The target is the mRNA-degrading endonuclease RelE of a RelBE toxin-antitoxin system from Mucilaginibacter.

Target sequence: MNNRVEVSPEFIRDIKPLAKKYHSLKESVDNLQRQLIENPFLGDSYGSGIFKVRLADKSKGGGKSGGVRVLYYHLEKTSTGIVILLTNIYTKSELGTISKKDAVKQLDDIIREYKSDNVVKNGW

Starting minibinder sequence: QEDPEELYERAEKLNKIQNPLLEKFENGEMSEEEVIEELAKALEGYERDRAYFMSSLRAQIPIIREELQ

The two are predicted to dock like this:
């Protein structure tokens, strides 16, 4: 299977402030991208091709308030592989929980923005 | 060669099984071993899917455990 990971503008807006606060977060996301290439079904299915996965991060404190979550979407599905789009990253304590209903609602806008920028973007 | 829509249908079914098990693990109602065993039962007959979902479960449990501390 030849999977790949793409990053949406929405994800970039989410991660910029978090990465300033949690210095290892970019490394943690890079590791997640490698894991998703090997297993595009990590985490929980929210339906409609949307998934939520828990992300370990060394610079984020542990415990109940410390968890990091990533939402991703299967943007394209071919016989050879899946194109995975990272759509959101948030902490349980700082941004609250994105509900399944809200994740589905916002998806069309996120995809539309990603596709409009796709020709000129080089990832982050 | 596998149909992508079929993959999604299976992923959603198995996540509906996995999610309640992970919730019970988080609440202390099931052990790690019990969750793994129940998911393995649900994956009988789906050998291709087993690797993906067991790997996902095994990756998530340590993170959940650390968050509970």
């Amino acid at each position: 299977m030849n999977n790949r990971v793409e990053v949406s503008p929405e994800f970039i807006r989410d991660i910029k402030p978090l990465a300033k606060k949690y210095h290892s977060l970019k490394e943690s996301v890079d590791n997640l991208q490698r894991q998703l290439i090997e297993n595009p079904f990590l985490g929980d299915s929210y339906g409609s091709g949307i998934f939520k996965v828990r992300l370990a991060d060394k610079s984020k404190g542990g415990g109940k308030s410390g968890g990091v979550r990533v939402l991703y979407y299967h943007l394209e599905k071919t016989s050879t592989g899946i194109v995975i789009l990272l759509t959101n990253i948030y902490t349980k304590s700082e941004l609250g929980t994105i509900s399944k209903k809200d994740a589905v609602k916002q998806l069309d806008d996120i995809i539309r923005e990603y596709k409009s920028d796709n020709v000129v973007k080089n990832g982050w | 060669q596998e149909d992508p829509e079929e993959l999604y249908e299976r992923a959603e079914k198995l996540n509906k099984i996995q999610n309640p098990l992970l919730e019970k693990f988080e609440n202390g109602e099931m052990s790690e071993e019990e969750v793994i065993e129940e998911l393995a039962k649900a994956l009988e007959g789906y050998e291709r899917d087993r690797a993906y979902f067991m790997s996902s479960l095994r990756a998530q449990i340590p993170i959940i455990r650390e968050e509970l501390q």

All structures and binding outcomes described here came from computation, and none was measured.

The first variant carried I63L, in the binder's third helix, and scored below the starting design in silico. Ile63 had rested against the target's Arg54 and Ala56. With leucine, the complex could not be modelled reliably, so the cause remained uncertain, although moving the side chain's branch point may have spoiled a close fit. The starting design remained the template, the best design so far and the basis for the next substitution.

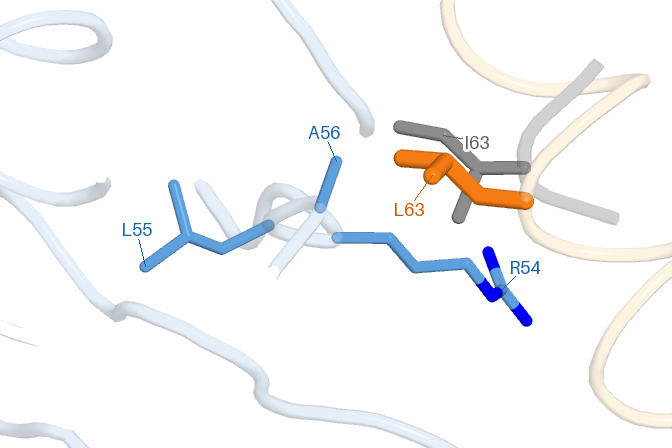
The I63L substitution beside Arg54, Leu55 and Ala56, with the old side chain in gray, the new one in orange and target residues in blue. In every panel, a dashed line is a polar contact in that particular model; the discussion ignores those that don't recur across predictions.

Y52F, in the same helix, was predicted to impair binding. The binder's Tyr52 had lain against the target's Met1, Asn39 and Phe41, with a hydrogen bond from its backbone to Asn39. Phenylalanine lacks only the hydroxyl, but the variant yielded no trustworthy pose to show why that mattered.

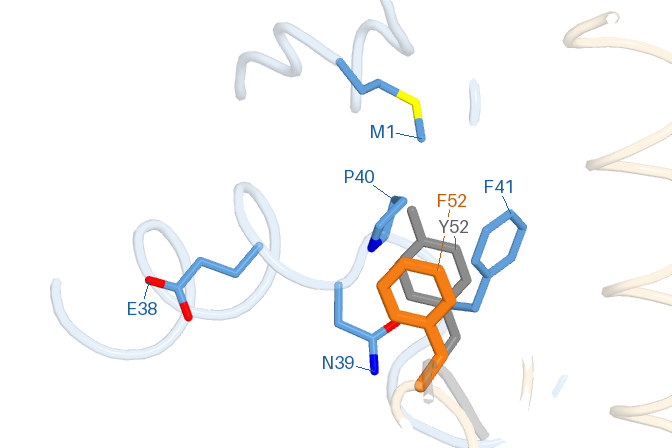
Y52F with target residues Met1, Asn39, Pro40 and Phe41.

With Y8S, in the binder's first helix, predicted affinity rose. Tyr8 had spread across the target's Gly49, Phe51, His74 and Lys77, whereas the much smaller serine formed a hydrogen bond with Lys77. The gain came even though binder Asn15 lost its packing on target Asp44 and its bond to the Ser45 backbone. A compact polar group may have let the helix settle more comfortably than the bulky ring had. This variant became the template.

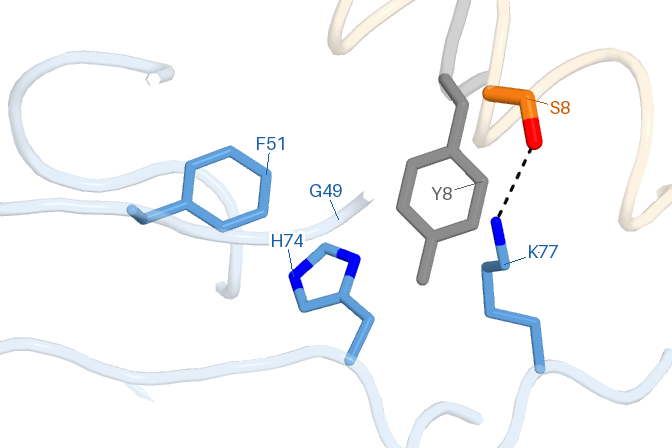
Y8S among target residues Gly49, Phe51, His74 and Lys77.

Q18K, further along the first helix, left predicted affinity essentially unchanged. Like Gln18, the lysine hydrogen-bonded to the backbone of target Gly43, and it added a salt bridge to Asp44. Meanwhile, binder Ser56 shifted its hydrogen bond from Gly43 to Leu42, and binder Gln60 stopped packing against Gly43 and Arg54. These changes may have offset the new charge pair, and the substitution was not kept.

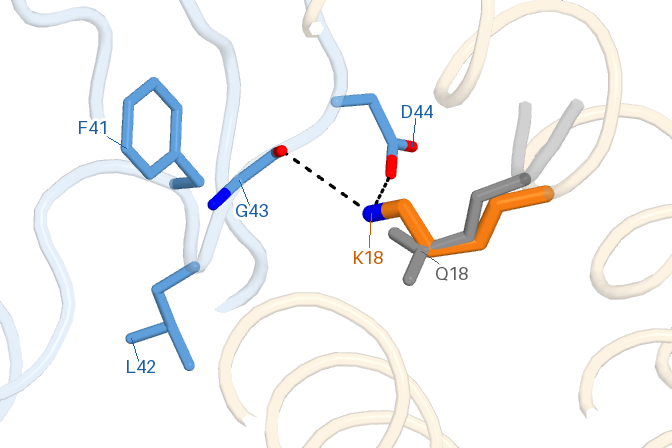
Q18K near target residues Leu42, Gly43 and Asp44.

The neighbouring substitution N19H underperformed the template in silico. Binder Asn19 had leaned on target Asp44 while hydrogen-bonding to the backbone of Ser45. Histidine still touched Asp44 but directed its hydrogen bond there, and binder Asn15 took up the link to Ser45. The larger ring may have suited this strand less well, since packing also disappeared between binder Pro4 and target Lys77, and between binder Gln60 and target Arg54.

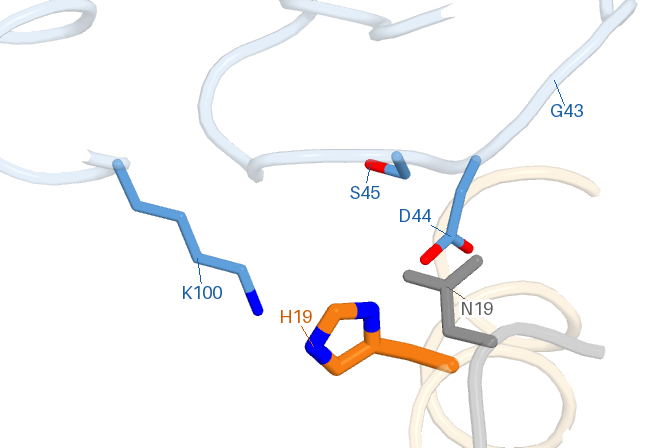
N19H beside target residues Gly43, Asp44 and Ser45.

Predicted affinity fell with Y52W. Tryptophan preserved the backbone hydrogen bond to target Asn39 and the packing on Asn39 and Phe41, but touched Met1 in place of Pro40. At the far end of the helix, binder Glu66 and Glu67 lost contact with target Gly63 and Gly67, respectively. As both a smaller and a larger aromatic residue had fared worse, the site appeared to prefer tyrosine's particular shape and polarity.

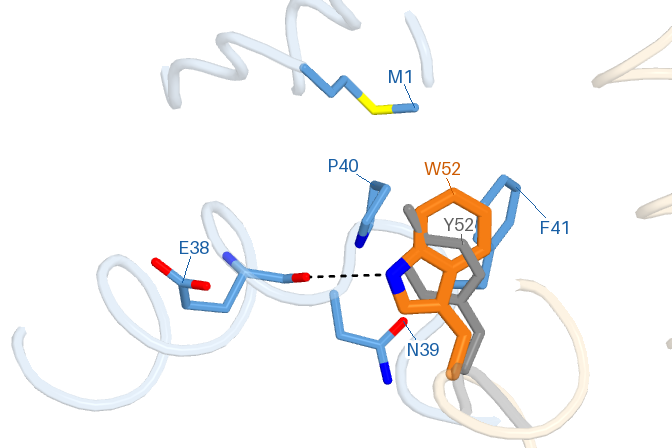
Y52W with target residues Met1, Asn39, Pro40 and Phe41.

E26A, in the first helix, scored far below the template in the model. The binder's Glu26 had formed a salt bridge with the target's Arg54, and the short, neutral alanine made no lasting contact with the target. Binder Gln60 also ceased to pack on Arg54, suggesting that the glutamate both complemented the arginine's charge and held it in place for other binder residues.

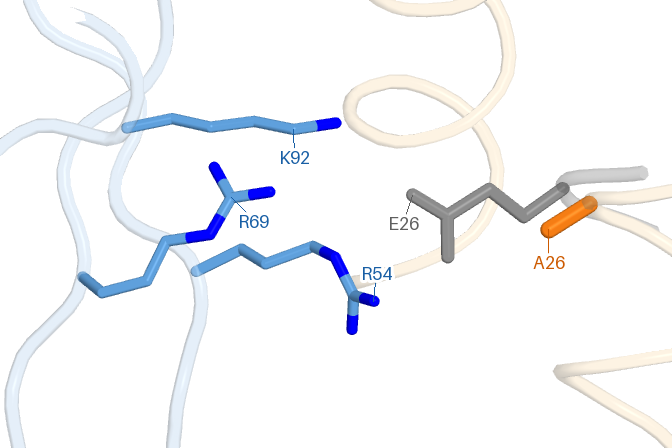
E26A with target residues Arg54, Arg69 and Lys92.

I63L, now on the template containing Ser8, was predicted to impair binding severely. Here the binder's isoleucine had covered target Arg54, Leu55 and Ala56, and leucine again gave no dependable pose. The structural cause stayed unresolved, but a loss in both backgrounds suggested that hydrophobicity and volume alone were not enough at this position.

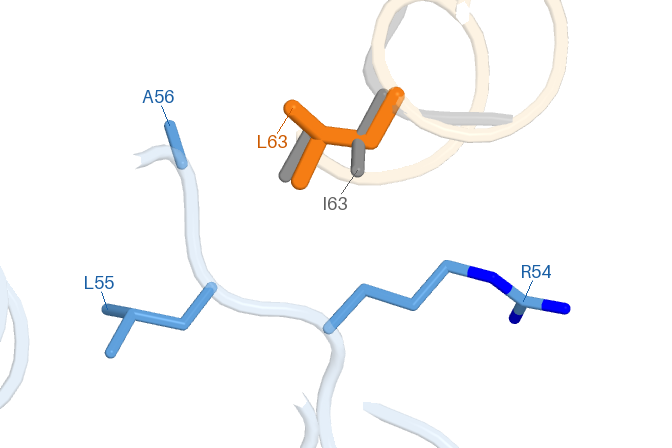
I63L beside target residues Arg54, Leu55 and Ala56.

The E26Q variant underperformed in silico. Glutamine, nearly the same shape as the binder's original glutamate, still reached target Arg54, but through a neutral hydrogen bond instead of a salt bridge. The penalty was milder than with alanine, consistent with a polar contact recovering part of the benefit and the negative charge supplying the rest.

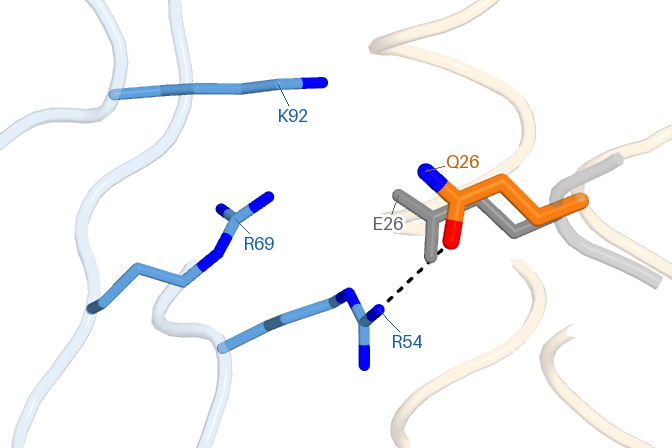
E26Q with target residues Arg54, Arg69 and Lys92.

A59I, in the third helix, outperformed the template by a wide margin in silico. Binder Ala59 had only grazed target Leu42, whereas isoleucine packed against both Leu42 and Gln35. The larger nonpolar side chain probably filled space that the methyl group had left open. This apparently outweighed the loss of packing between binder Asn19 and target Asp44, and of backbone hydrogen bonds from binder Glu66 and Glu67 to the target loop around Gly63 and Lys64. The variant, carrying both Y8S and A59I, became the new template.

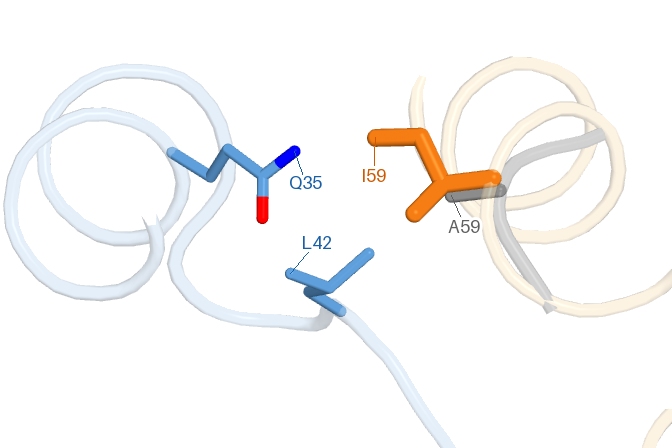
A59I next to target residues Gln35 and Leu42.

Q18S caused a steep fall in predicted affinity. The binder's Gln18 had reached the backbone of target Gly43, but serine found no stable partner, presumably because it was too short to span the gap. Earlier in the same helix, binder Leu7 came away from target Lys77 and Ile82, and binder Arg10 from Phe41, so the effect extended beyond the substituted site.

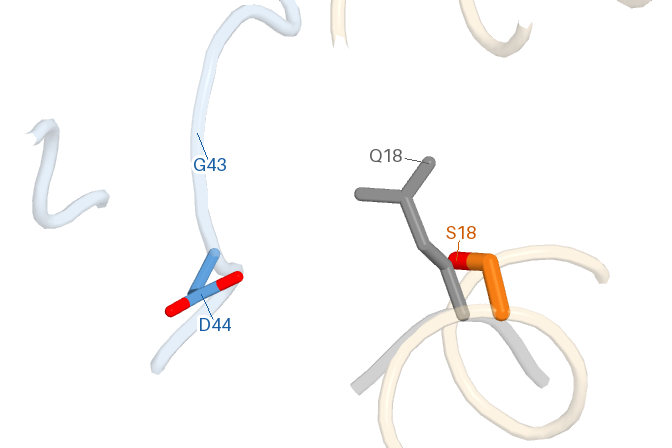
Q18S near target residues Gly43 and Asp44.

The conservative substitution I64V, in the third helix, scored well below the template in silico. Valine packed against target Arg54 just as the binder's Ile64 had, so the local contacts did not explain so large a drop. Its missing carbon may have loosened the fit, and the contacts of binder Leu7 and Arg10 were again disturbed.

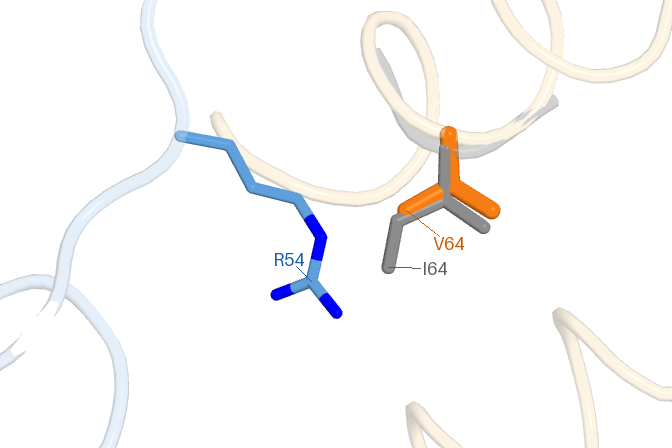
I64V beside target residue Arg54.

E67D, near the end of that helix, was predicted to impair binding substantially. The aspartate retained the salt bridge that binder Glu67 had made with target Arg69, although binder Gln60 lost its packing on Arg54. The contacts accounted for little of the result. A shorter acid may have had to pull the helix out of position to reach its partner, and aspartate is generally less favorable in helices.

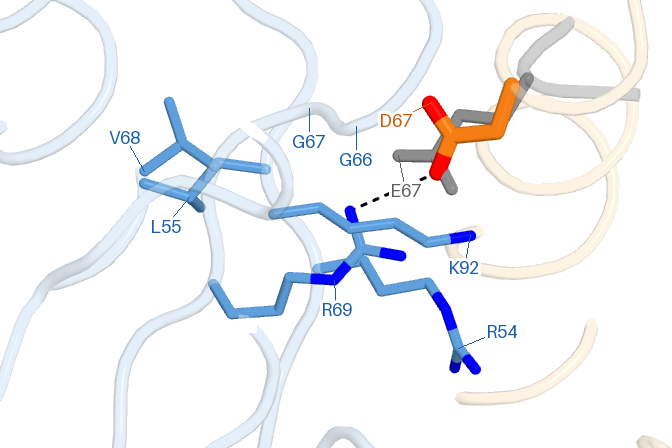
E67D with target residues Arg54, Gly67, Val68 and Arg69.

With Q18M, predicted affinity dropped sharply. Methionine has roughly the reach of the binder's glutamine but no side-chain hydrogen-bond donor, and it merely brushed target Gly43. Binder Leu7 and Arg10 lost the same contacts as with serine. Since only lysine had matched glutamine here, the position seemed to require both length and a donor for the Gly43 backbone.

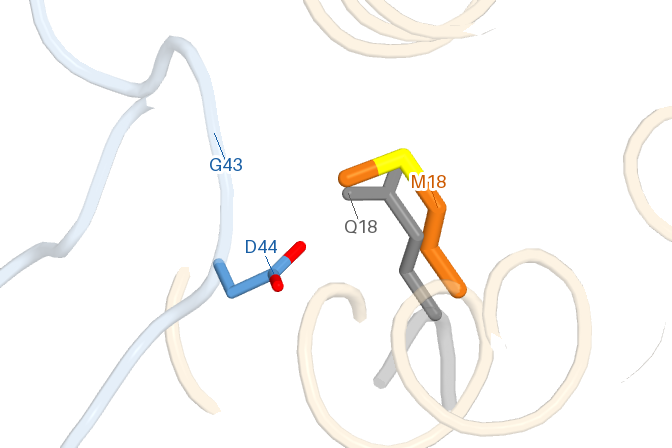
Q18M near target residues Gly43 and Asp44.

E26Y heavily underperformed the template in silico. The binder's salt bridge to target Arg54 vanished, and the tyrosine made only glancing contact with Lys92. A new salt bridge between binder Glu5 and target Lys77 did not make up the difference. Like alanine, the aromatic ring failed to engage Arg54, which probably explained why both cost so much.

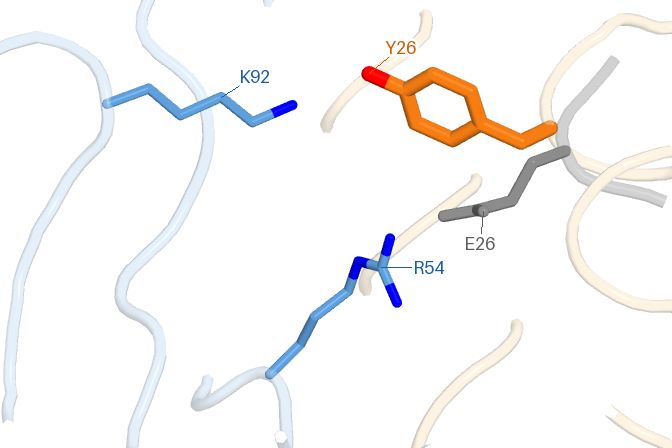
E26Y with target residues Arg54 and Lys92.

At the binder's N-terminus, Q1L scored far below the template in the prediction. Gln1 had only skimmed target Met1 and Ser79, and leucine made no persistent contact. So small a change in contacts did not explain the size of the loss, though a polar residue may simply have suited this apparently exposed end better.

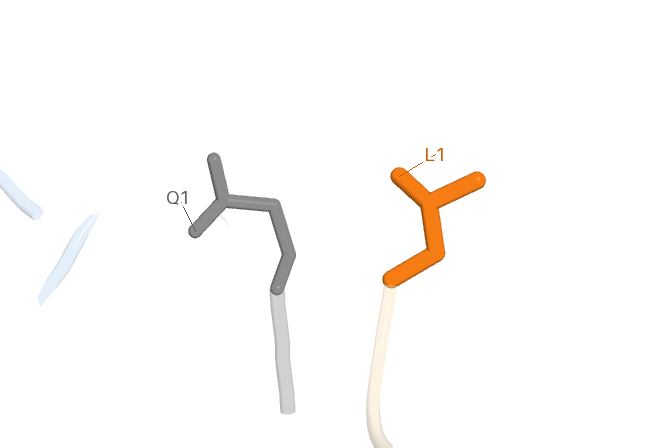
Q1L, with the old binder laid onto the new pose and no target residue close enough to be drawn.

Predicted affinity fell markedly with L7E, in the first helix. The binder's Leu7 had nestled against target Phe41, Lys77 and Ile82, while glutamate made only faint contact with Met1 and Phe41 and formed no salt bridge with the lysine. Binder Arg10, Ala11 and Leu14 also lost their packing on target Phe41, Phe51 and Ser45, respectively. A charged group was probably a poor match for this largely nonpolar patch.

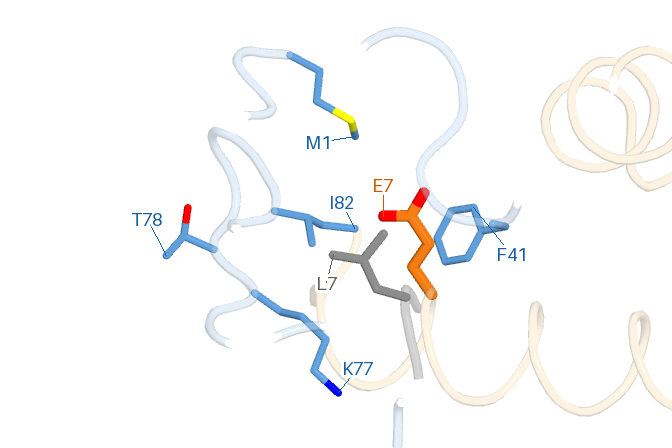
L7E among target residues Met1, Phe41, Lys77 and Ile82.

E66R, in the third helix, was predicted to impair binding considerably. Binder Glu66 had no stable target contact in this template, and the arginine variant gained a backbone-to-backbone hydrogen bond with target Gly63. At the opposite end of the interface, however, binder Pro4 and Leu7 lost their hold on target Lys77, and Leu7 also left Ile82. The local contacts offered no explanation, but reversing the charge near a lysine-rich target loop may have introduced repulsion.

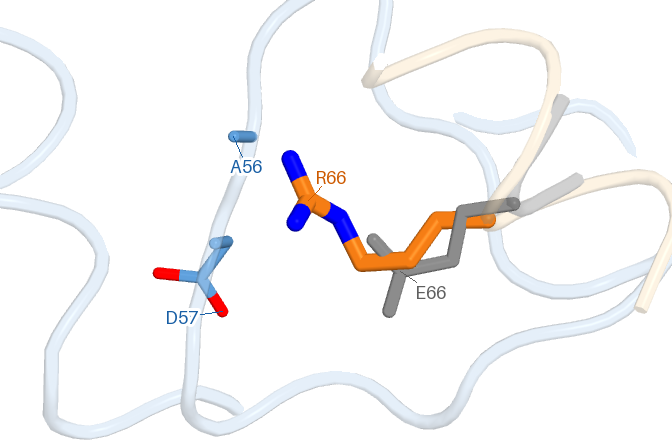
E66R near target residues Ala56 and Asp57.

The L7A variant greatly underperformed in silico. Where the binder's leucine had packed on target Phe41, Lys77 and Ile82, alanine scarcely reached Phe41, and binder Arg10, Ala11 and Leu14 lost the same contacts as in L7E. Because this happened without any added charge, the loss of leucine's nonpolar bulk was the likeliest cause in both variants.

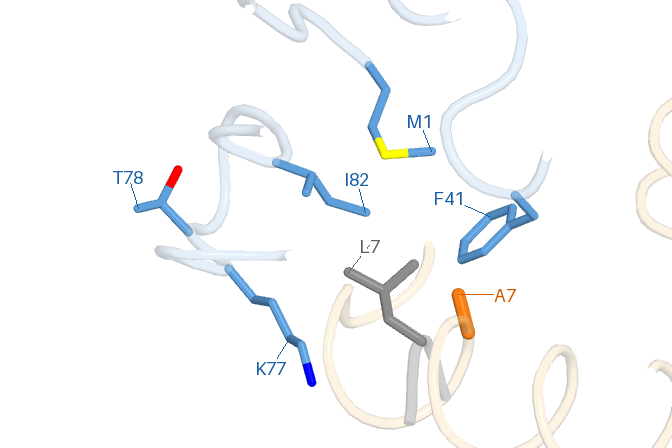
L7A among target residues Met1, Phe41, Lys77 and Ile82.

The best design overall was the template carrying Y8S and A59I. Its predicted binding was far better than that of the starting design, and its interface was modelled with confidence.

Final sequence: QEDPEELSERAEKLNKIQNPLLEKFENGEMSEEEVIEELAKALEGYERDRAYFMSSLRIQIPIIREELQ

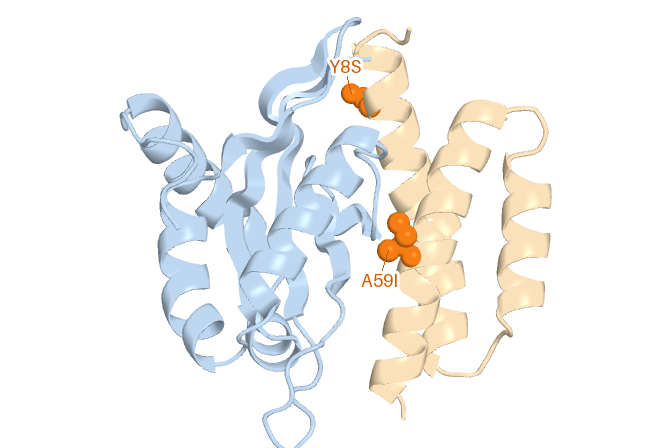
The whole final complex, with the target in pale blue, the binder in pale orange and the side chains that differ from the start as orange spheres.

Taken together, the predictions favored a binder that laid well-fitted nonpolar side chains on the target from its first and third helices. In the first, Leu7 covered target Phe41 and Ile82, with a small polar Ser8 beside it bonding to Lys77. In the third, Ile59 packed against target Leu42 and Gln35, Ile63 and Ile64 flanked Arg54, and Tyr52 lay along Asn39, Pro40 and Phe41. Isoleucine was preferred to leucine at position 63 and to valine at 64, and tyrosine to both phenylalanine and tryptophan at 52.

The favored polar contacts depended on reach as well as chemistry. Binder position 18 needed a long hydrogen-bond donor, glutamine or lysine, for the target's Gly43 backbone, and asparagine suited position 19, where it bonded to the Ser45 backbone. Glutamates at binder positions 26 and 67 paired with target Arg54 and Arg69. Binder Ser56 and Gln60 also hydrogen-bonded to the Gly43 backbone and Arg54, respectively, although neither was varied.

The predictions disfavored shrinking or charging binder Leu7, placing a bulky ring at position 8 or 19, removing the charge of Glu26 and shortening Glu67. They also disfavored leucine at position 1 and arginine at 66, even though the original residues there hardly engaged the target.